The target was a DUF1311 domain-containing protein from Xanthomonadaceae.

Target sequence: MKSFTTLLLLLAGAAHADDHWCDLPRAHPLDAAMAVAMEASGGVTVDMHDAQGVAFDGWDAELNRLYRNVMQQFGDGVRAITLRDAQRAWLAWDRAETRSDLAQQAEGGSSGPLMVTALATQRRRARACTLHDMQGEP

Starting minibinder sequence: MVKSLEEIKEELKKLKKALKKLKKEIRESPKSEEKKRKLLEKLRLIHFDVNDLRWEVMDSEGTEEERKKFIKKIEENIEKMKEIKKEIK

Modelled complex:
């Protein structure tokens, strides 16, 4: 079972200083905004929930935008068909991961709701990078 | 008749706005911090369900079977939100 401390270290490490999303030269605006909002929360649970909800929505929207861009680039052929299948499978996997995380939260963690949301956001952030790479570099 | 896919998309936008409004109502309620935390946790689950539903609607071909399923899920989440709202009175 993943601990809250381990999850925080992974998120902090992934978003810390020199590790920018998708190895890009600048921090992604969503990562920068999340860092500011979490610092401003001062450890207050209600504000941490709000900051995580905003990050979740932001990365979900970015994932959706990138998916639509790649689908548009792929057109109507086999690449588009197979990518749609892959994205549907990813969404199903994401739902299963969330259900698993929620079940584990119920067994033992007081930090569970924050960890479940953070993991859902990280899965979106990672999938978004995969889709970004399919577009190719500008 | 069964709502169109576009009407369902509009209902989801309204539901997302209602989630934001209910979050504010919980935060501003006179309940204890522990009660607020538990209510926000319940609301977070609804948020996940609504987000999942948004993806399904965007991917849908809009068949009557799919639209009926989407409407049922919207109604279920509205009922869950009504239960939360009762708890902050």
């Amino acid at each position: 079972m993943k601990s809250f401390t381990t999850l925080l270290l992974l998120l902090a490490g992934a978003a810390h200083a020199d590790d920018h999303w998708c190895d890009l030269p600048r921090a992604h605006p969503l990562d920068a905004a999340m860092a500011v909002a979490m610092e401003a929360s001062g450890g207050v649970t209600v504000d941490m929930h709000d900051a995580q909800g905003v990050a979740f929505d932001g990365w979900d929207a970015e994932l959706n935008r990138l998916y639509r861009n790649v689908m548009q680039q792929f057109g109507d052929g086999v690449r588009a068909i197979t990518l749609r299948d892959a994205q549907r499978a990813w969404l199903a996997w994401d739902r299963a991961e969330t259900r698993s995380d929620l079940a584990q939260q119920a067994e033992g963690g007081s930090s569970g709701p924050l960890m479940v949301t953070a993991l859902a956001t990280q899965r979106r952030r990672a999938r978004a990078c995969t889709l970004h790479d399919m577009q190719g570099e500008p | 008749m069964v709502k169109s896919l576009e009407e369902i998309k509009e209902e989801l936008k309204k539901l997302k706005k209602a989630l934001k409004k209910l979050k504010k109502e919980i935060r501003e309620s006179p309940k204890s911090e522990e009660k607020k935390r538990k209510l926000l946790e319940k609301l977070r689950l609804i948020h996940f369900d609504v987000n999942d539903l948004r993806w399904e609607v965007m991917d849908s071909e809009g068949t009557e079977e799919e639209r009926k399923k989407f409407i049922k899920k919207i109604e279920e989440n509205i009922e869950k939100m009504k239960e939360i709202k009762k708890e902050i009175k």

All structures and binding effects described here were computed rather than measured.

## N51F and W55Y

The first mutant carried N51F and W55Y on the binder; its predicted affinity fell far below that of the starting baseline. Binder N51 and W55 had both hydrogen-bonded to target D60, and the tryptophan had also rested against target L63, N64 and L91. The mutant could not be placed reliably on the target, so its contacts could not show which mutation was responsible.

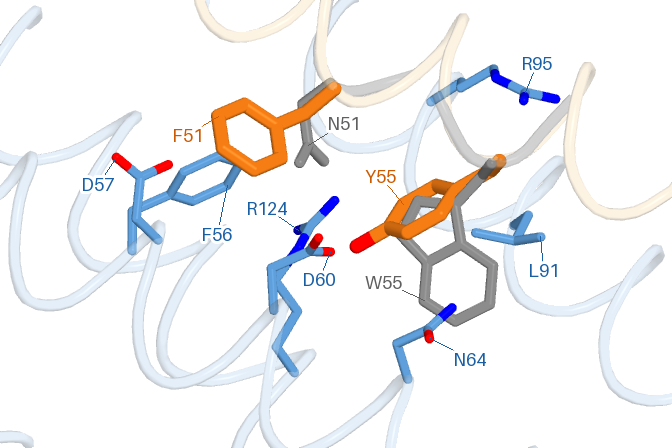
W55Y and N51F, laid onto the earlier design's pose, with old side chains gray, new ones orange and target residues, including F56, D60 and L91, blue. In every panel, a dashed line is a polar contact in that particular model; only those that persist from model to model count as bonds in the text.

## R37E

For R37E, binding was expected to rise. In the binder's second helix, R37 had leaned against target T45; glutamate kept that contact and added a hydrogen bond to it. A shorter side chain able to accept a hydrogen bond plausibly suited the threonine better. This mutant became the baseline.

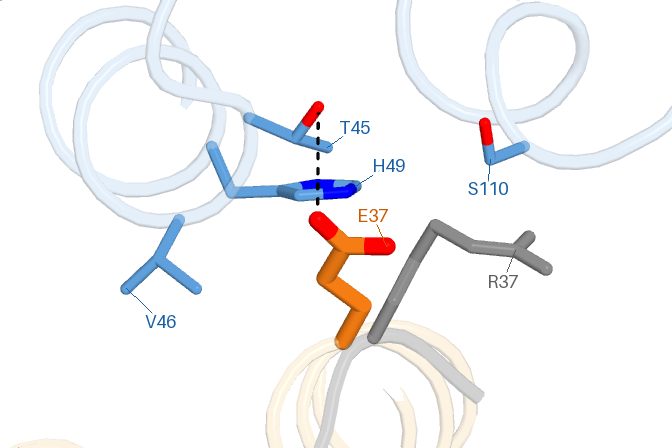
R37E beside target T45, V46, H49 and S110.

## K23R and E37N

According to the prediction, the mutant with K23R and E37N bound better than the baseline. Binder K23 had only grazed target D50, whereas arginine formed a salt bridge with it and reached target G53. Binder N37 stayed against target T45 without the glutamate's hydrogen bond, and binder K36, L40 and F48 gained contacts with target V46, H49 and A120, respectively. Neither mutation could be credited separately, and both were carried forward.

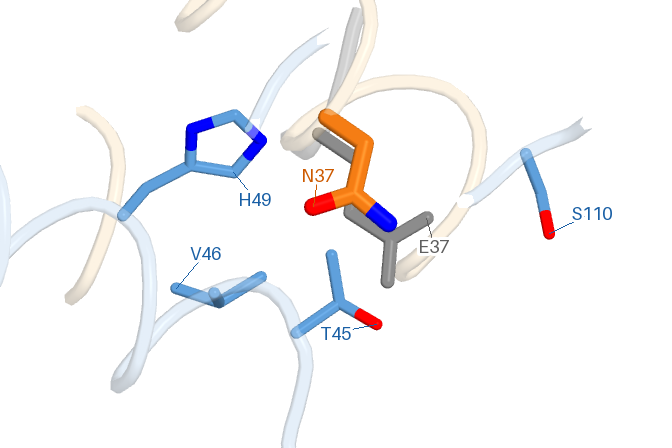
E37N beside target T45, V46, H49 and S110.

## R27K

Given R27K, modelled binding was essentially unaltered. Like the arginine, lysine lay against target V46 and D50 and paired with target D47; it also made a salt bridge to D50. Either positive residue apparently served this acidic patch, and the baseline kept R27.

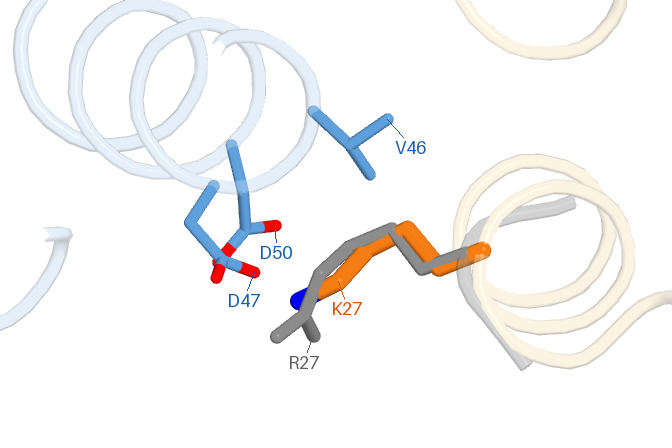
R27K with target V46, D47 and D50.

## E33K and N37Q

Introducing E33K and N37Q strongly disfavored predicted binding. Binder E33 had brushed target V44, T45 and V46, while lysine found no lasting partner. At binder position 37, glutamine met target S110 instead of T45. The longer amide may have fitted poorly, although its effect could not be separated from the charge reversal.

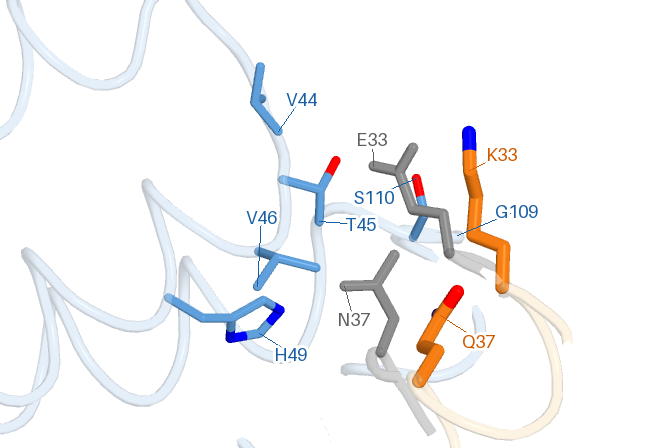
N37Q and E33K near target V44, T45, V46 and S110.

## K16F and N37K

Taken together, K16F and N37K appeared to weaken computed binding greatly. Phenylalanine removed the salt bridge between binder K16 and target D57 and offered no stable contact in return. Binder K37 still touched target T45, but it restored a long, positive side chain like the original arginine, which may have contributed to the loss.

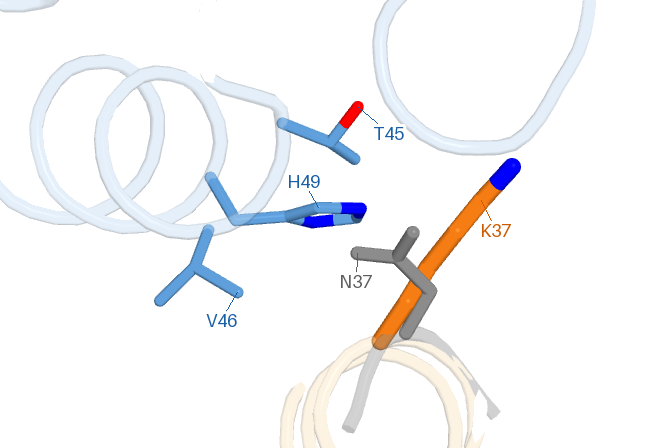
N37K beside target T45, V46 and H49.

## F48N and D52E

With F48N and D52E on the binder, predicted affinity decreased sharply. The ring of binder F48 had sat among target F56, T98, V116 and A120, while binder D52 lay against target R95, close to the like-charged D94. No dependable bound arrangement emerged for the mutant. A small polar amide was probably a poor substitute in the ring's largely nonpolar site, though this pair alone could not establish that.

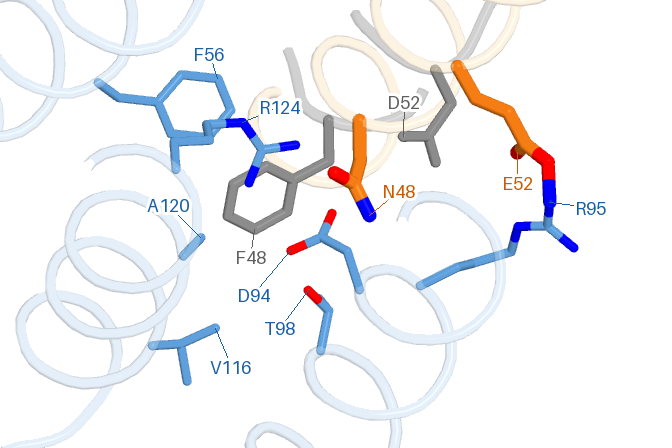
F48N and D52E with target F56, R95, T98, V116 and A120.

## L45Q

For L45Q, binding was expected to hold. Binder L45 had rested on target L102, which glutamine only skimmed, and binder R27 lost its contact with target V46. The leucine pairing therefore seemed to contribute little, but L45 remained in the baseline.

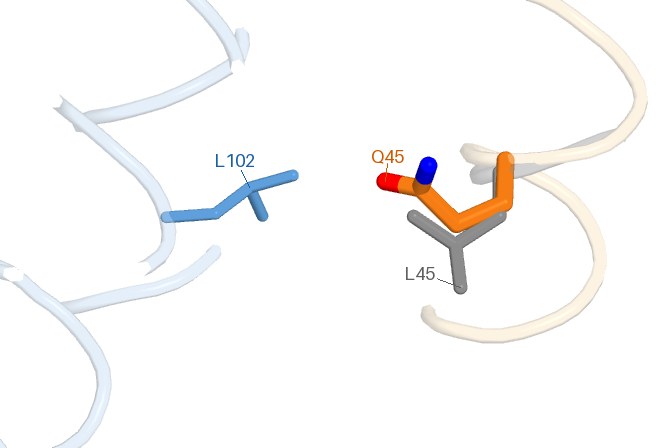
L45Q opposite target L102.

## N37Q and N51Q

The mutant combining N37Q and N51Q was predicted to bind far worse than the baseline. Both glutamines kept the asparagines' partners: target T45 for position 37, and target F56 and D60 for position 51. Binder K16 lost its salt bridge to target D57, while other contacts formed elsewhere. These changes did not explain so large a fall.

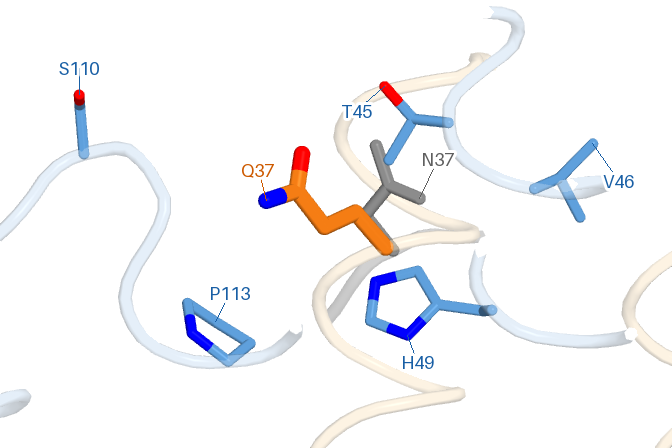
N37Q near target T45, V46, H49 and S110.

## K16E and E33P

Given K16E and E33P, expected binding was about the same. Binder E16 gave up the salt bridge to target D57, P33 only brushed target V46, and binder N51 gained a hydrogen bond to target R124. The K16 bridge thus looked dispensable, making its loss a weak explanation for the earlier declines. Neither mutation was retained.

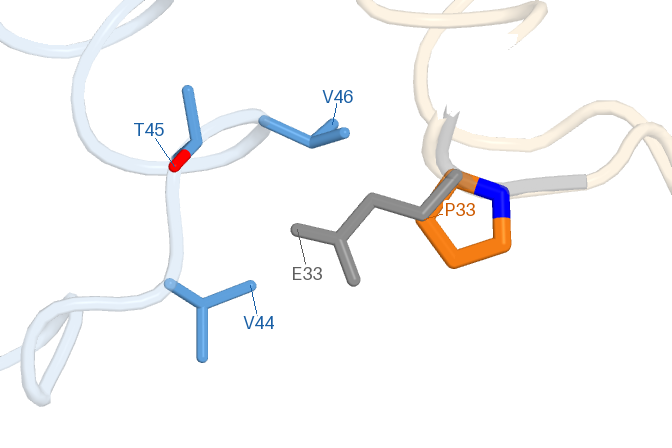
E33P beside target V44, T45 and V46.

## N51F

N51F alone had a neutral influence on predicted binding and was not kept. The ring traded the asparagine's hydrogen bond to target D60 for contact across target F56, D57 and D60, while binder R23 replaced K16 as the salt-bridge partner of D57. This tolerance pointed to W55Y as the likelier cause of the first mutant's decline, although the baseline had since changed.

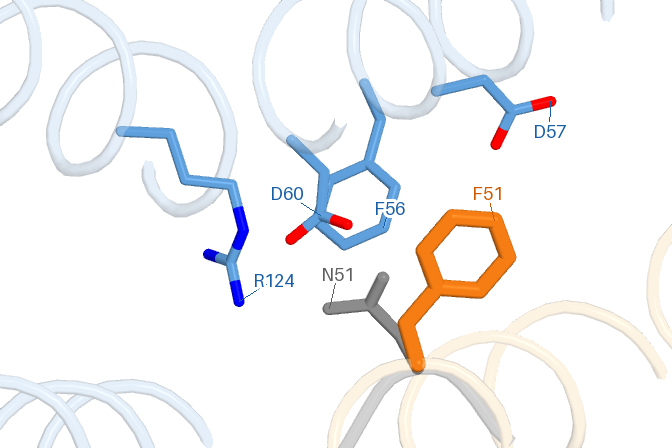
N51F with target F56, D57, D60 and R124.

## F48M and D59E

As a pair, F48M and D59E appeared to disfavor modelled binding heavily. Methionine retained target F56 and T98 but lost V116 and A120, which the ring had reached. Binder E59 kept the salt bridge to target R84, lost that to R88 and gained a hydrogen bond to target Y67. Incomplete filling of the nonpolar site would agree with the F48N mutant, but neither replacement of F48 was tested alone.

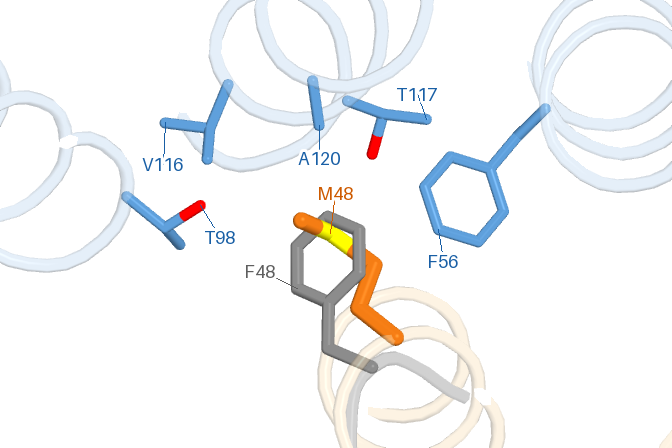
F48M among target F56, T98, V116, T117 and A120.

## H47Q and D59L

The next mutant carried H47Q and D59L; predicted affinity increased relative to the baseline. Binder Q47 preserved the histidine's contact with target F56 and hydrogen bond to D57, and added a bond to the backbone of target G53. Binder N51 shifted its hydrogen bond from target D60 to D57.

Binder L59 surrendered the aspartate's salt bridges to target R84 and R88, instead lying against target Y67, Q87 and R88, with backbone hydrogen bonds to both arginines. Despite its charge, this patch may have suited leucine because a tyrosine ring and the stems of long side chains offer nonpolar surface. Both mutations entered the baseline, their separate contributions unresolved.

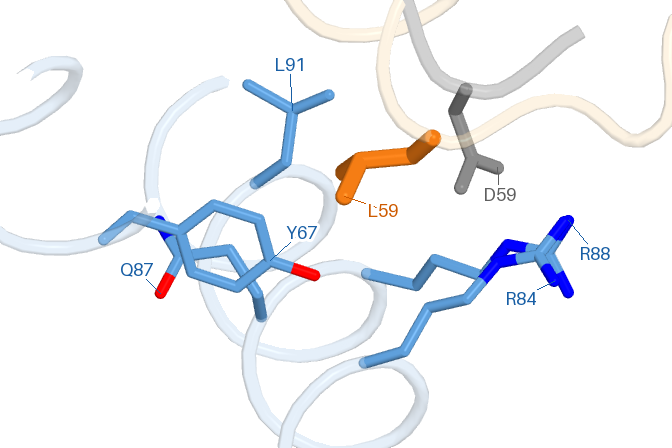
D59L with target Y67, R84, Q87, R88 and L91.

## L45M and E56D

For L45M with E56D, binding was expected to stay level. Methionine met target L102 as leucine had. Binder D56 formed a salt bridge with target R95, which E56 had scarcely reached, while binder L59 lost contact with target Q87. The exchange brought no evident advantage, and the baseline stood.

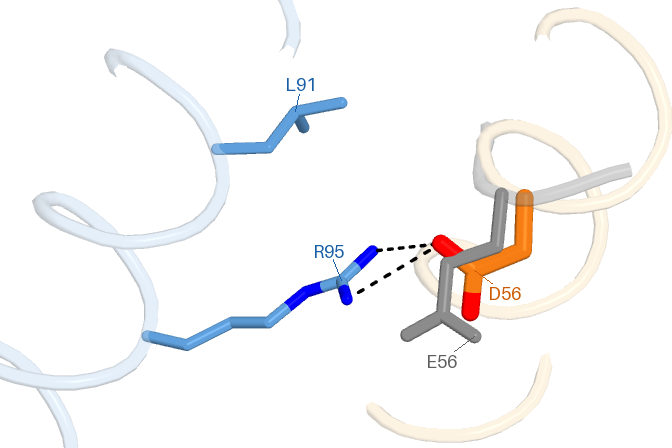
E56D near target L91 and R95.

## D52Q

According to the prediction, the D52Q mutant bound about as well as the baseline. Glutamine replaced the salt bridge to target R95 with hydrogen bonds to target D94, R95 and the backbone of L91. These may have offset the lost charge pairing, along with contacts lost by binder K16 and M58. The aspartate was kept.

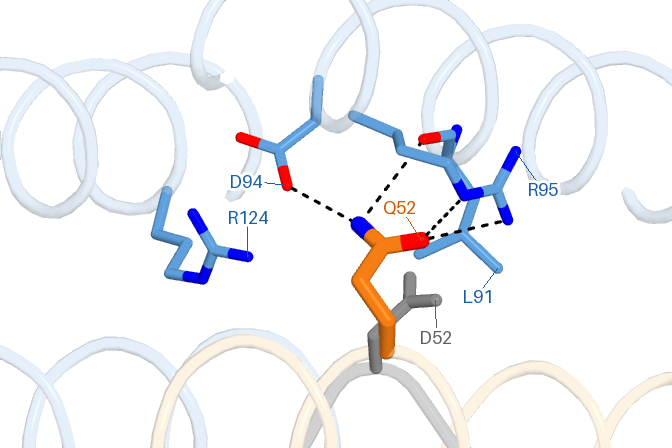
D52Q with target L91, D94, R95 and R124.

## N37E and D52I

Given N37E and D52I, expected binding was diminished. Binder E37 stayed against target T45 but lacked the hydrogen bond that N37 now made to the backbone of target V46. Binder I52 touched target L91 and gave up the salt bridge to R95. Either loss of polar contact could have mattered; glutamate's earlier advantage at position 37 had been only over arginine.

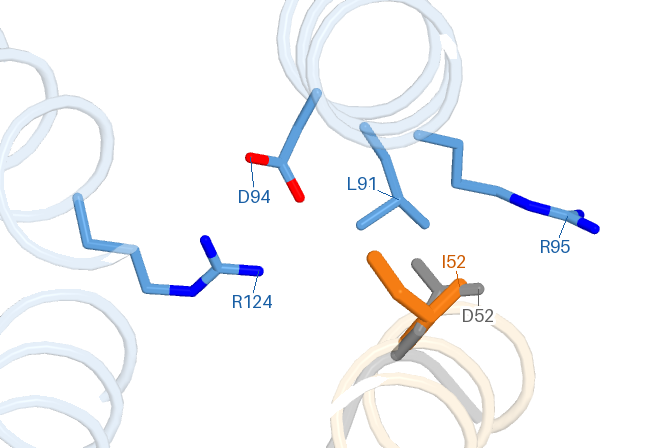
D52I with target L91, D94, R95 and R124.

## R44E and L45Y

R44E and L45Y, adjacent in the binder's second helix, strongly disfavored computed binding. Binder R44 had hydrogen-bonded to the backbone of target H49 and to T117, against which it also lay; glutamate kept only a hydrogen bond to T117. Tyrosine remained on target L102. Losing the arginine's reach and hydrogen-bond donors seemed the likelier cause, although the tyrosine's bulk could not be excluded.

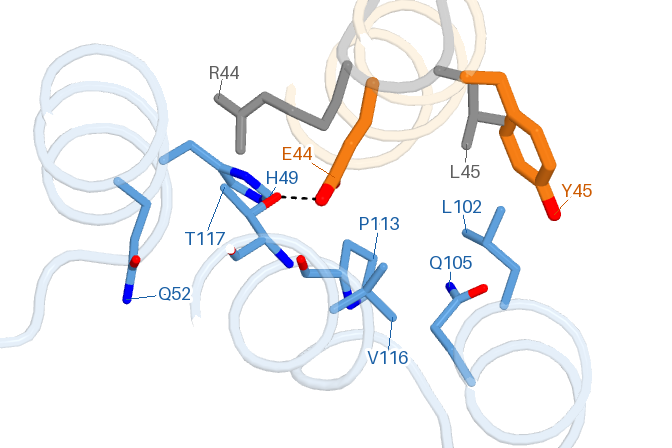
R44E and L45Y near target H49, L102, P113 and T117.

## D52E

Taken on its own, D52E appeared neutral in the prediction and was not adopted. The longer acid preserved the salt bridge to target R95 and also rested against that residue. Although obtained on a later baseline, this result implicated F48N in the large loss seen when the two were combined.

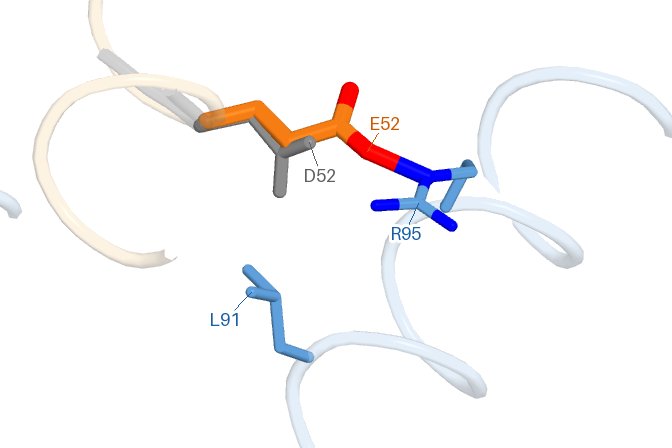
D52E beside target L91 and R95.

## E41L and W55K

With E41L and W55K on the binder, predicted affinity decreased. Leucine touched target P113 just as glutamate had. Binder W55 had spread across target L63, N64, Y67, Q87 and L91; lysine formed a salt bridge with target D60 and a hydrogen bond to N64, but lost L63, Y67 and Q87 and approached the positive target R124. The new polar bonds probably could not replace the broad indole surface.

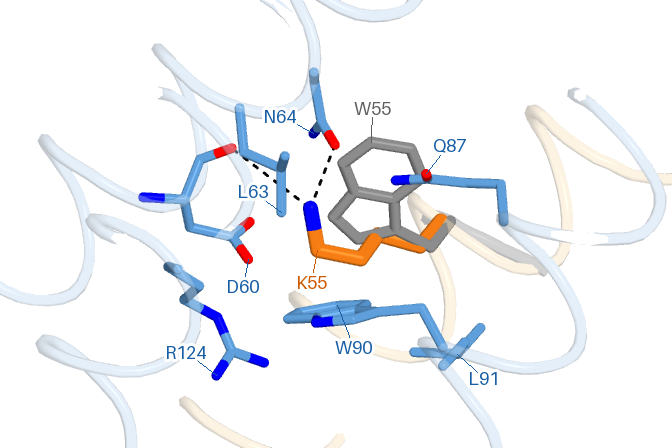
W55K among target D60, L63, N64, W90, L91 and R124.

## The resulting design

The best design carried K23R, R37N (by way of glutamate), H47Q and D59L. It was predicted to bind far better than the starting design, and its interface was modelled with confidence.

Final sequence: MVKSLEEIKEELKKLKKALKKLRKEIRESPKSEEKKNKLLEKLRLIQFDVNDLRWEVMLSEGTEEERKKFIKKIEENIEKMKEIKKEIK

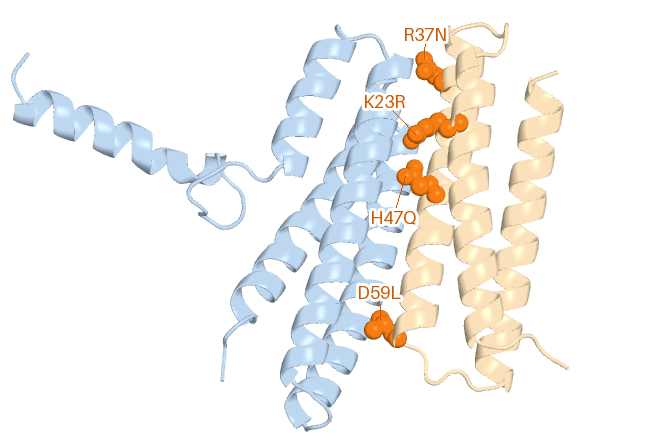
The final complex, with the target pale blue, the binder pale orange and side chains differing from the start as orange spheres.

The predictions favored an interface carried mainly by the binder's second helix, with phenylalanine at 48 filling the site formed by target F56, T98, V116 and A120, tryptophan at 55 spanning target L63, Y67 and L91, and arginine at 44 reaching target H49 and T117. Every mutant that replaced one of these lost predicted affinity, although each also carried a second mutation.

Around this core, the favored binder had arginine at 23 and either arginine or lysine at 27, facing the acidic patch of target D47 and D50. It combined glutamine at 47, bonding to target G53 and D57, with leucine at 59 against target Y67 and R88. A compact asparagine occupied position 37 beside target T45 and V46. Binder positions 16, 45, 51 and 56 tolerated some change, and position 52 accepted aspartate, glutamate or glutamine, each able to engage target R95.

The predictions argued against smaller or nonaromatic replacements at binder positions 48 and 55, an acid at 44, and arginine, lysine or glutamine at 37, though most of that evidence came from paired mutations. Extra salt bridges and hydrogen bonds often brought no predicted gain, and did not appear worth the loss of the aromatic contacts.